# An antibody Fv against maize glutathione S-transferase 1

The target was the C-terminal domain of glutathione S-transferase 1 from maize. The site was a mostly helical surface that mixed hydrophobic and polar side chains.

Target sequence: NLEEAAMVDVWIEVEANQYTAALNPILFQVLISPMLGGTTDQKVVDENLEKLKKVLEVYEARLTKCKYLAGDFLSLADLNHVSVTLCLFATPYASVLDAYPHVKAWWSGLMERPSVQKVAALMKPSA

Starting Fv: VH: EVQLVQSGAEVKKPGESLKISCKGSGYTFTKNYMGWVRQMPGKGLEWMGFIDPSDGDTNYAPSFQGQVTISADKSISTAYLQWSSLKASDTAMYYCARQIKFKGRASIVSWGQGTLVTVSS VL: DIQMTQSPSSLSASVGDRVTITCRASQSISFFLAWYQQKPGKAPKLLIYAAQYLLSGVPSRFSGSGSGTDFTLTISSLQPEDFATYYCQQFDSLPLTFGQGTKVEIK

Folding the sequences together gives this model.
């Protein structure tokens, strides 16, 4: 319905502009820069970890009220987190999720789904 | 330091076969894809496809599917581009390209020096 | 296939000029775009990874921006060694596709 579609659109934008925007600089510095002959800029990593924690606080609060980000139904808003979050688990910083139990439960629930497991099996991180 | 060293220039006639090579060093050869890029004289860059050297799996751009064969010998860290029957339109510079994976995509990050292939009667 | 359109195809500029090259994708590619520099008779080299990340050793006068469909490479103050052809390339989906190139020439 229209309300559900609007909420999905909101959380797709939150994923792109808040969650992934904080995570991508970390992934570049830790996973990609060394493969390109550079080094990890720890200041950039630390700054973006703090941004990510703020985003996760918002997610934690949302997920105490709803089973999934856009509501009590799975949607593209949740599934758009899969690839970037799998990359986070290839870094030493995945433990950031440990402080956010509803986020962890949400992620674990996503990873139990066969369609998500297919995506994970097709992804082979560099490094 | 990563190096991709290609075999030397080739002058061929239409209908002849050809296999050119690209040897990678300074990285673990099987951990990255090896791609090939064509540049026709005075033209831009065209991605032809890649191989995963760890298992030999390949992916070709549609316009090159069935036109060339990409292969690798991981025991000597070498990838190959091969034609069974060259055409004059195959005259071009051919680059090998190391591709690293990120978020299920693979980007070119290193290039070989190029192999010029000239096909003329 | 995702079409990549660069603008302009060529430009003439003087040392010290600010140069802007644009690249448009036929559909969203998020940030999965790379910029390459190619000098005559040489292999291309990667300048900018994932739209905005400069490689180690690339001068800070180069910058990249954009996401989705519209991307920009900027050279803030052109130097003699920057006269070359520049290509964008999407790596969001296969087949990988390049823009047609932008030749930057001395005025």
């Amino acid at each position: 319905n229209l309300e559900e579609a609007a909420m999905v659109d909101v959380w797709i934008e939150v994923e792109a502009n808040q969650y992934t925007a904080a995570l991508n600089p970390i992934l570049f510095q830790v996973l990609i820069s060394p493969m390109l002959g550079g080094t990890t800029d720890q200041k950039v990593v630390d700054e973006n970890l703090e941004k990510l924690k703020k985003v996760l606080e918002v997610y934690e609060a949302r997920l105490t009220k709803c089973k999934y980000l856009a509501g009590d139904f799975l949607s593209l808003a949740d599934l758009n987190h899969v690839s970037v979050t799998l990359c986070l688990f290839a870094t030493p910083y995945a433990s950031v999720l440990d402080a956010y139990p509803h986020v962890k439960a949400w992620w674990s629930g996503l990873m139990e789904r066969p369609s998500v497991q297919k995506v994970a099996a097709l992804m082979k991180p560099s490094a | 330091e990563v190096q991709l060293v290609q075999s030397g220039a080739e002058v061929k006639k239409p209908g002849e076969s050809l296999k050119i090579s690209c040897k990678g060093s300074g990285y673990t050869f099987t951990k990255n894809y090896m791609g090939w890029v064509r540049q026709m004289p005075g033209k831009g860059l065209e991605w032809m496809g890649f191989i995963d050297p760890s298992d030999g799996d390949t992916n070709y751009a549609p316009s090159f599917q069935g036109q060339v064969t990409i292969s690798a010998d991981k025991s000597i860290s070498t990838a190959y581009l091969q034609w069974s029957s060259l055409k004059a339109s195959d005259t071009a510079m051919y680059y090998c390209a190391r591709q690293i994976k990120f978020k299920g995509r693979a980007s070119i990050v290193s290039w070989g020096q190029g192999t010029l292939v000239t096909v003329s009667s | 296939d995702i079409q990549m359109t660069q603008s302009p195809s060529s430009l003439s500029a003087s040392v010290g000029d600010r140069v802007t090259i644009t690249c448009r994708a036929s559909q969203s590619i998020s940030f999965f775009l790379a910029w390459y520099q190619q000098k005559p008779g040489k292999a291309p080299k990667l300048l900018i990874y994932a739209a905005q990340y400069l490689l180690s050793g690339v001068p800070s006068r180069f910058s990249g921006s954009g996401s989705g469909t519209d991307f920009t490479l900027t050279i803030s103050s052109l130097q003699p060694e920057d006269f070359a052809t520049y290509y964008c390339q999407q790596f969001d989906s296969l087949p990988l596709t390049f823009g047609q190139g932008t030749k930057v020439e001395i005025k």

What each sequence change did was judged from a model's assessment of the predicted interface, so structures and outcomes alike were computed, not measured. HC and LC mark the antibody's heavy and light chains, each numbered sequentially, and residues without a chain label belong to the target.

## CDR-H3 and CDR-L2 against the helices

The first mutant combined HC K103Y, LC Y53F and LC L55S. HC Lys103 had hydrogen-bonded to Asn24 and touched Val84 and Cys87, while LC Tyr53 lay against Phe28 and LC Leu55 against Leu36. The predicted effect was positive, and this became the running best.

HC Tyr103 kept the lysine's contacts and added packing against Asn24 and Leu27, plausibly because tyrosine offers both a broad ring and a polar tip. LC Phe53 spread across Asn24, Pro25 and Phe28. LC Ser55 largely let go of Leu36, but LC Leu46 picked it up, and LC Phe31 reached Thr20. No single mutation could be credited.

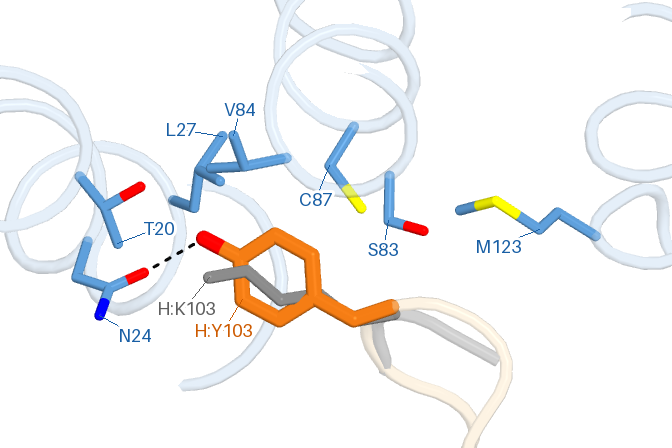
HC K103Y, with the old side chain gray, the new one orange and target residues, including Asn24, Leu27, Val84 and Cys87, blue. Here and below, any dashes link polar atoms that lie close in one sampled model; the text follows the consensus of the predictions, so the two can differ.

HC G104Y and LC S55F enlarged residues that had only grazed Met123 and Leu36, respectively. This mutant was a far poorer predicted binder, and the model could not place it reliably. Crowding by either new ring was a possible cause.

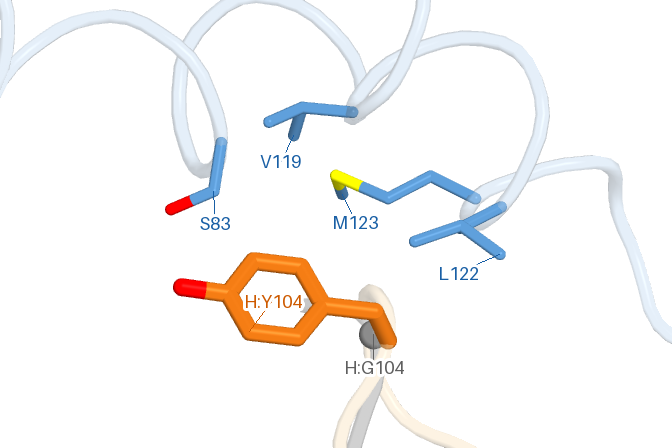
HC G104Y near Ser83, Val119, Leu122 and Met123.

## Around Asn24

LC F31L changed a CDR-L1 residue that rested on Thr20 and Asn24. It was predicted to be severely damaging, leaving no dependable binding arrangement. Since leucine is also hydrophobic, the ring's size or flat face probably mattered.

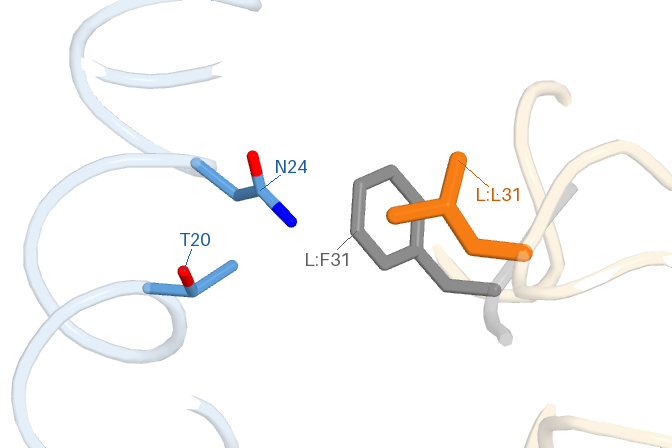
LC F31L beside Thr20 and Asn24.

HC Y103D replaced the tyrosine that bridged Asn24, Leu27, Val84 and Cys87, while LC S56T altered a residue skimming Leu36, Gly37 and Gly38. By the model, the mutant was much less likely to bind, and its position was uncertain. A short, charged aspartate would plausibly be costly among those hydrophobic neighbours.

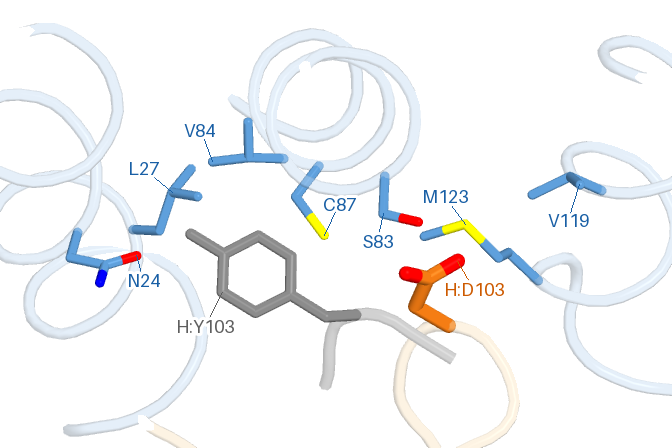
HC Y103D laid onto the earlier pose, with Asn24, Leu27, Val84 and Cys87.

HC Y103F, made alone, removed just the hydroxyl from the residue hydrogen-bonded to Asn24. The predicted effect was strongly negative, and no convincing complex emerged. Because the ring remained, this pointed to the hydroxyl, and probably its hydrogen bond, as an anchor.

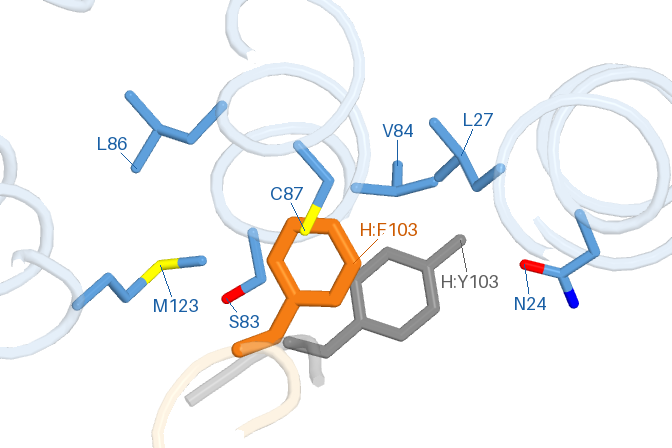
HC Y103F overlaid on the earlier pose, near Asn24, Leu27 and Val84.

The next mutant joined HC Q99H and HC I100G to HC Y103F. HC Gln99 had no lasting target contact, HC Ile100 lay against Ile32 and Met35, and HC Tyr103 held Asn24. Predicted binding fell sharply, with no settled placement. Glycine might have cost packing and loosened the loop, but the missing hydroxyl was explanation enough.

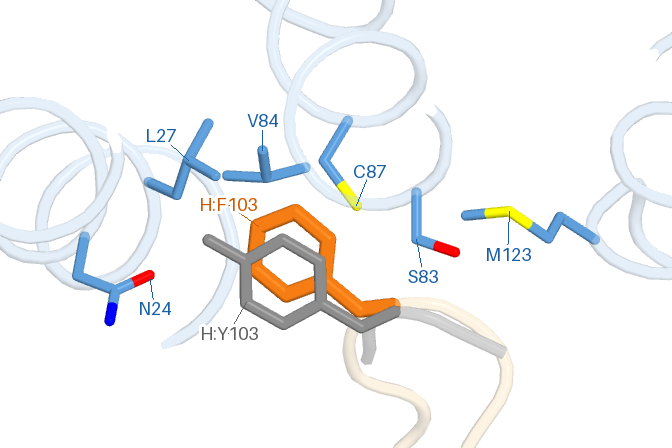
HC Y103F from the triple mutant, set on the earlier pose by Asn24, Leu27 and Cys87.

HC Y103F was also paired with LC S56E, changing both the Asn24 partner and the serine at the edge of Leu36, Gly37 and Gly38. The pair was predicted to be highly damaging. The complex remained ill-defined, so the added negative charge apparently did not make up for the hydroxyl.

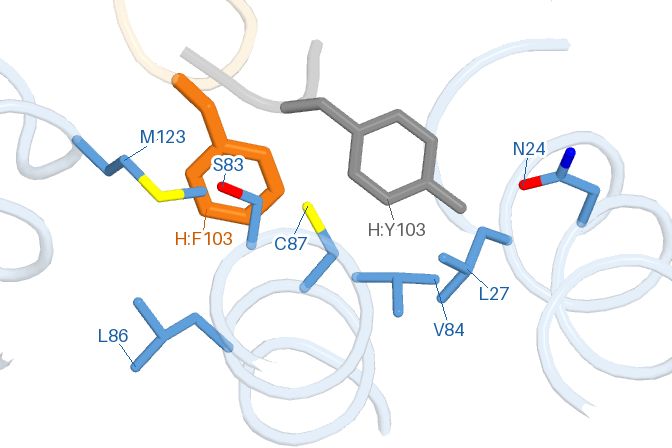
HC Y103F from the double mutant, placed on the earlier pose with Asn24, Ser83 and Val84.

## Along the helix bearing Phe28 and Met35

HC N32F, HC R98K and LC L54F came together. HC Arg98 had hydrogen-bonded to the backbone of Met35, whereas HC Asn32 only brushed Met35 and LC Leu54 only brushed Phe28. The result was a much poorer predicted binder without a trustworthy pose. Lysine may have lacked arginine's reach and bonding geometry, although either phenylalanine could also have interfered.

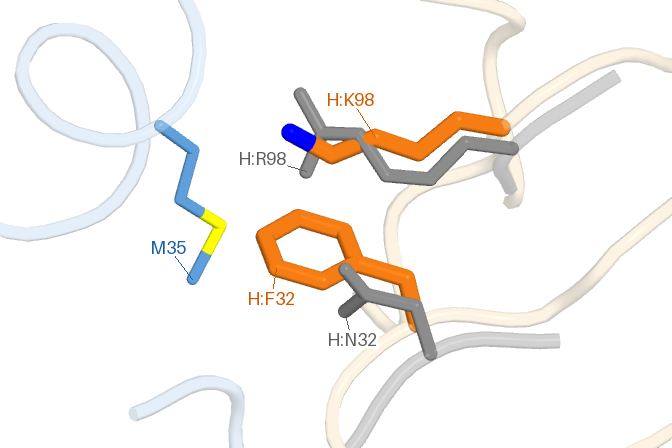
HC R98K and HC N32F around Met35.

HC N32I, HC Y103V and LC F53I put branched aliphatic side chains at the fringe of Met35, at the Asn24 hydrogen bond, and over Asn24, Pro25 and Phe28, respectively. The model rated binding far less likely and found no clear docking. Valine offers neither ring nor hydroxyl, making it a likely but unisolated cause.

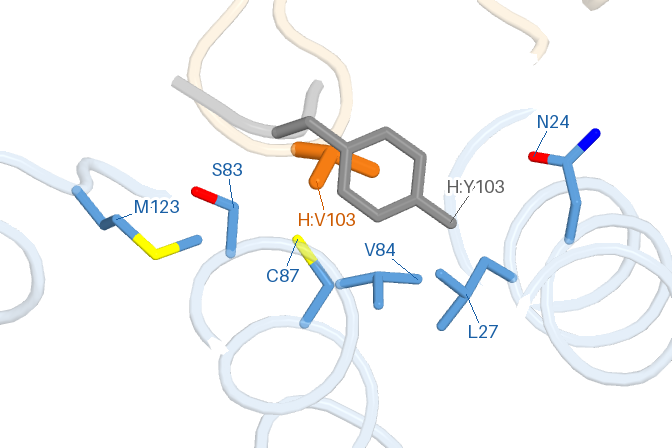
HC Y103V among Asn24, Leu27, Val84 and Cys87.

LC F31L with LC S55F removed the ring on Thr20 and Asn24 and added one where serine had skimmed Leu36. The predicted effect was heavily negative, with the binding mode unresolved. LC F31L had done as much alone, so this said little about LC Phe55.

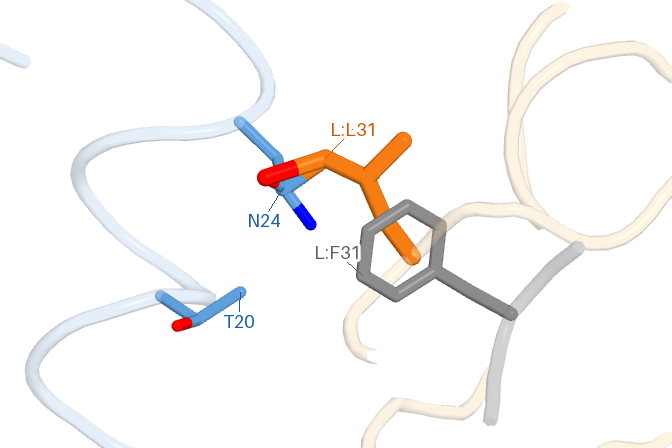
LC F31L from the paired mutations, with Thr20 and Asn24.

## The rim and the Leu36 patch

HC S54H altered a CDR-H2 residue with no persistent target contact. It was predicted to be tolerated, with no real change, and was not carried forward. Histidine likewise found no steady partner, suggesting that the position lay outside the working interface.

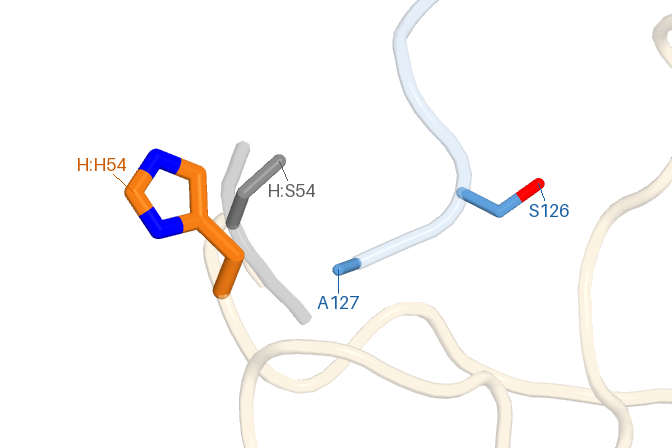
HC S54H with Ser126 and Ala127.

LC L54P and LC S55P placed consecutive prolines where CDR-L2 had made only glancing contact with Phe28 and Leu36. The pair was predicted to be advantageous and entered the running best. LC Pro55 now sat against Leu36, LC Pro54 stayed marginal to Phe28, and LC Phe31 lost Thr20. Proline restricts the backbone and supplies a compact hydrophobic ring, so stiffening, packing or both may have helped.

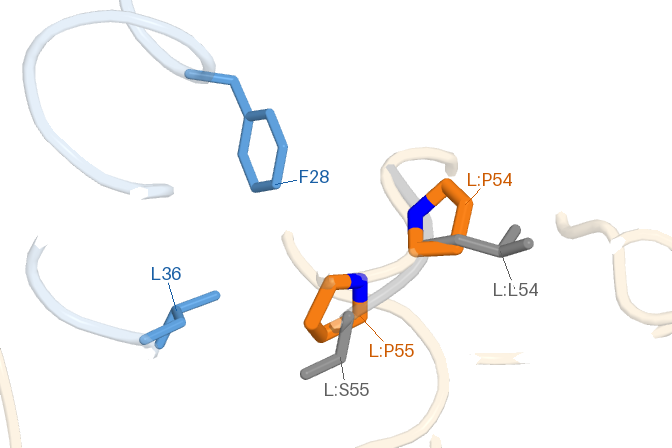
LC L54P and LC S55P beside Phe28 and Leu36.

HC G104D and HC V109N introduced polar groups where glycine had grazed Met123 and valine had pressed against Leu36. This mutant was far less likely to bind, by the model, and could not be positioned with confidence. Asparagine might have spoiled the hydrophobic cover of Leu36, or the loop might have needed glycine's small size and flexibility.

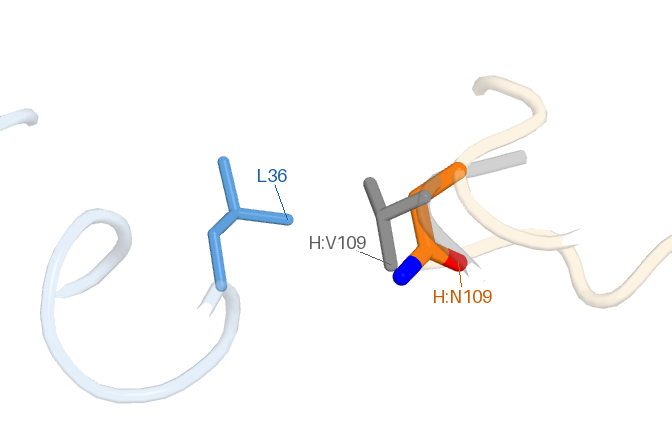
HC V109N next to Leu36.

In CDR-H1, HC K31N and HC N32R changed residues in faint contact with Ser126 and Met35, respectively. The mutant was a poorer predicted binder and was dropped. HC Arg32 gained packing against Met35, and HC Asn31 just reached Ala127. Those contacts did not explain the decline.

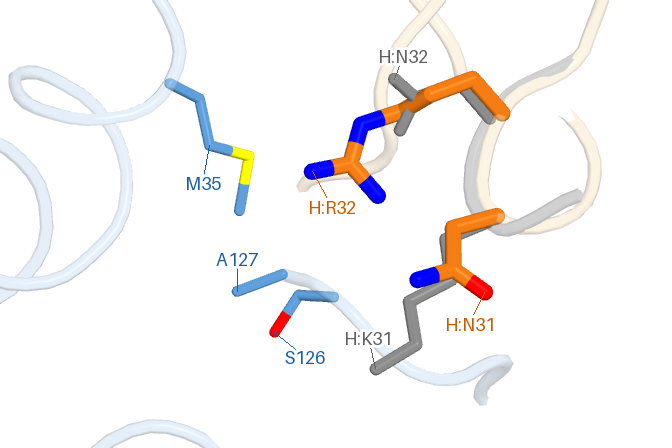
HC K31N and HC N32R with Met35, Ser126 and Ala127.

## The middle of CDR-H3

HC I100V, HC Y103A and LC P55V were tried together. HC Ile100 had touched Ile32 and Met35, and LC Pro55 had touched Leu36. HC Tyr103 had bonded to Asn24 amid Leu27, Ser83, Val84 and Cys87. The combination was predicted to be very damaging and gave no reliable structure. Losing the tyrosine was the likeliest reason, given the earlier replacements.

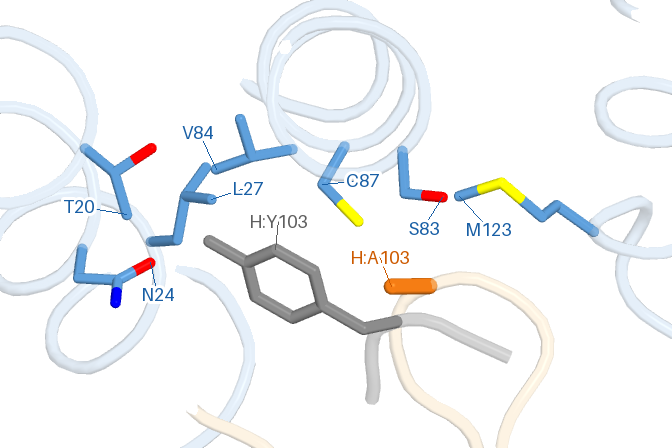
HC Y103A with Asn24, Leu27, Ser83, Val84 and Cys87.

HC F102P exchanged an aromatic ring lying on Leu27 and Ile32 for proline. The mutant was a far better predicted binder and became the running best. HC Pro102 contacted Ile32 and Met35, while HC Ile100 gave up Ile32. HC Arg105 gained a hydrogen bond to Ser83, and LC Phe31 reached Thr20 and Val84. Such scattered changes from one mutation suggested that proline favored a loop shape that seated its neighbours better.

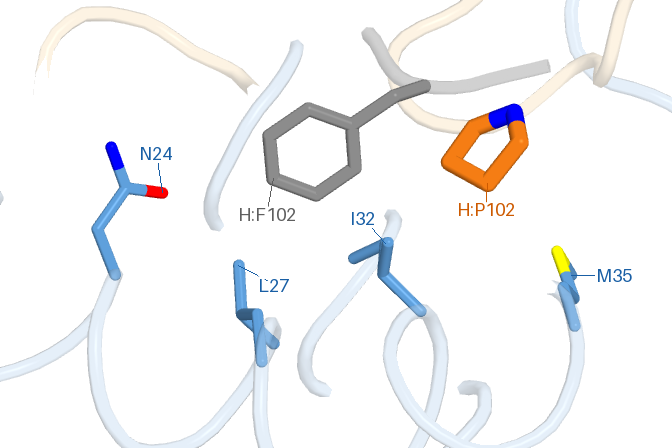
HC F102P near Asn24, Leu27, Ile32 and Met35.

## The whole interface

The overall best carried HC F102P and K103Y with LC Y53F, L54P and L55P, the last by way of serine. It was a far better predicted binder than the start, with a confidently modelled interface.

Final Fv: VH: EVQLVQSGAEVKKPGESLKISCKGSGYTFTKNYMGWVRQMPGKGLEWMGFIDPSDGDTNYAPSFQGQVTISADKSISTAYLQWSSLKASDTAMYYCARQIKPYGRASIVSWGQGTLVTVSS VL: DIQMTQSPSSLSASVGDRVTITCRASQSISFFLAWYQQKPGKAPKLLIYAAQFPPSGVPSRFSGSGSGTDFTLTISSLQPEDFATYYCQQFDSLPLTFGQGTKVEIK

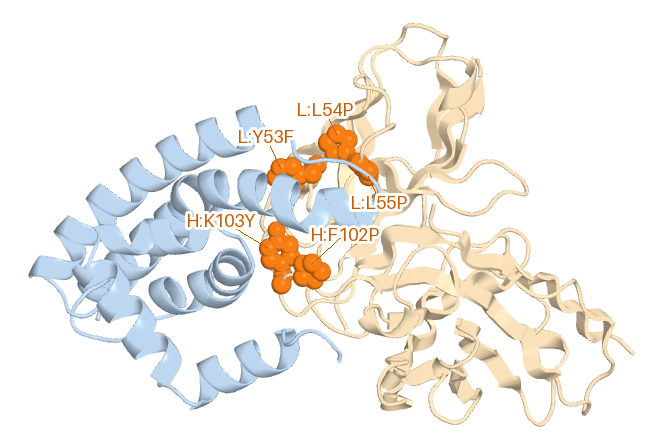
The final complex, with the target pale blue, the binder pale orange and side chains that differ from the start as orange spheres.

The predictions favored a tyrosine at HC 103, hydrogen-bonding to Asn24 while nestling among Leu27, Ile32, Ser83, Val84 and Cys87, with a proline beside it at HC 102. They also favored an aromatic ring at LC 31. Single mutations supported each of these choices.

Less directly supported was the hydrophobic cover along the helix: LC Phe53 and LC Tyr49 over Phe28, HC Ile100 on Met35, and HC Val109, LC Leu46 and LC Pro55 around Leu36. Long hydrogen-bond donors completed the modelled interface, with HC Arg98 reaching the Met35 backbone, HC Lys101 reaching Ser126 and HC Arg105 reaching Ser83.

The predictions most clearly disfavored losing the HC Tyr103 hydroxyl or the LC Phe31 ring. Bulk or charge at HC 104, phenylalanine at LC 55, lysine at HC 98 and a polar residue at HC 109 also looked worth avoiding, though each was seen only in combination.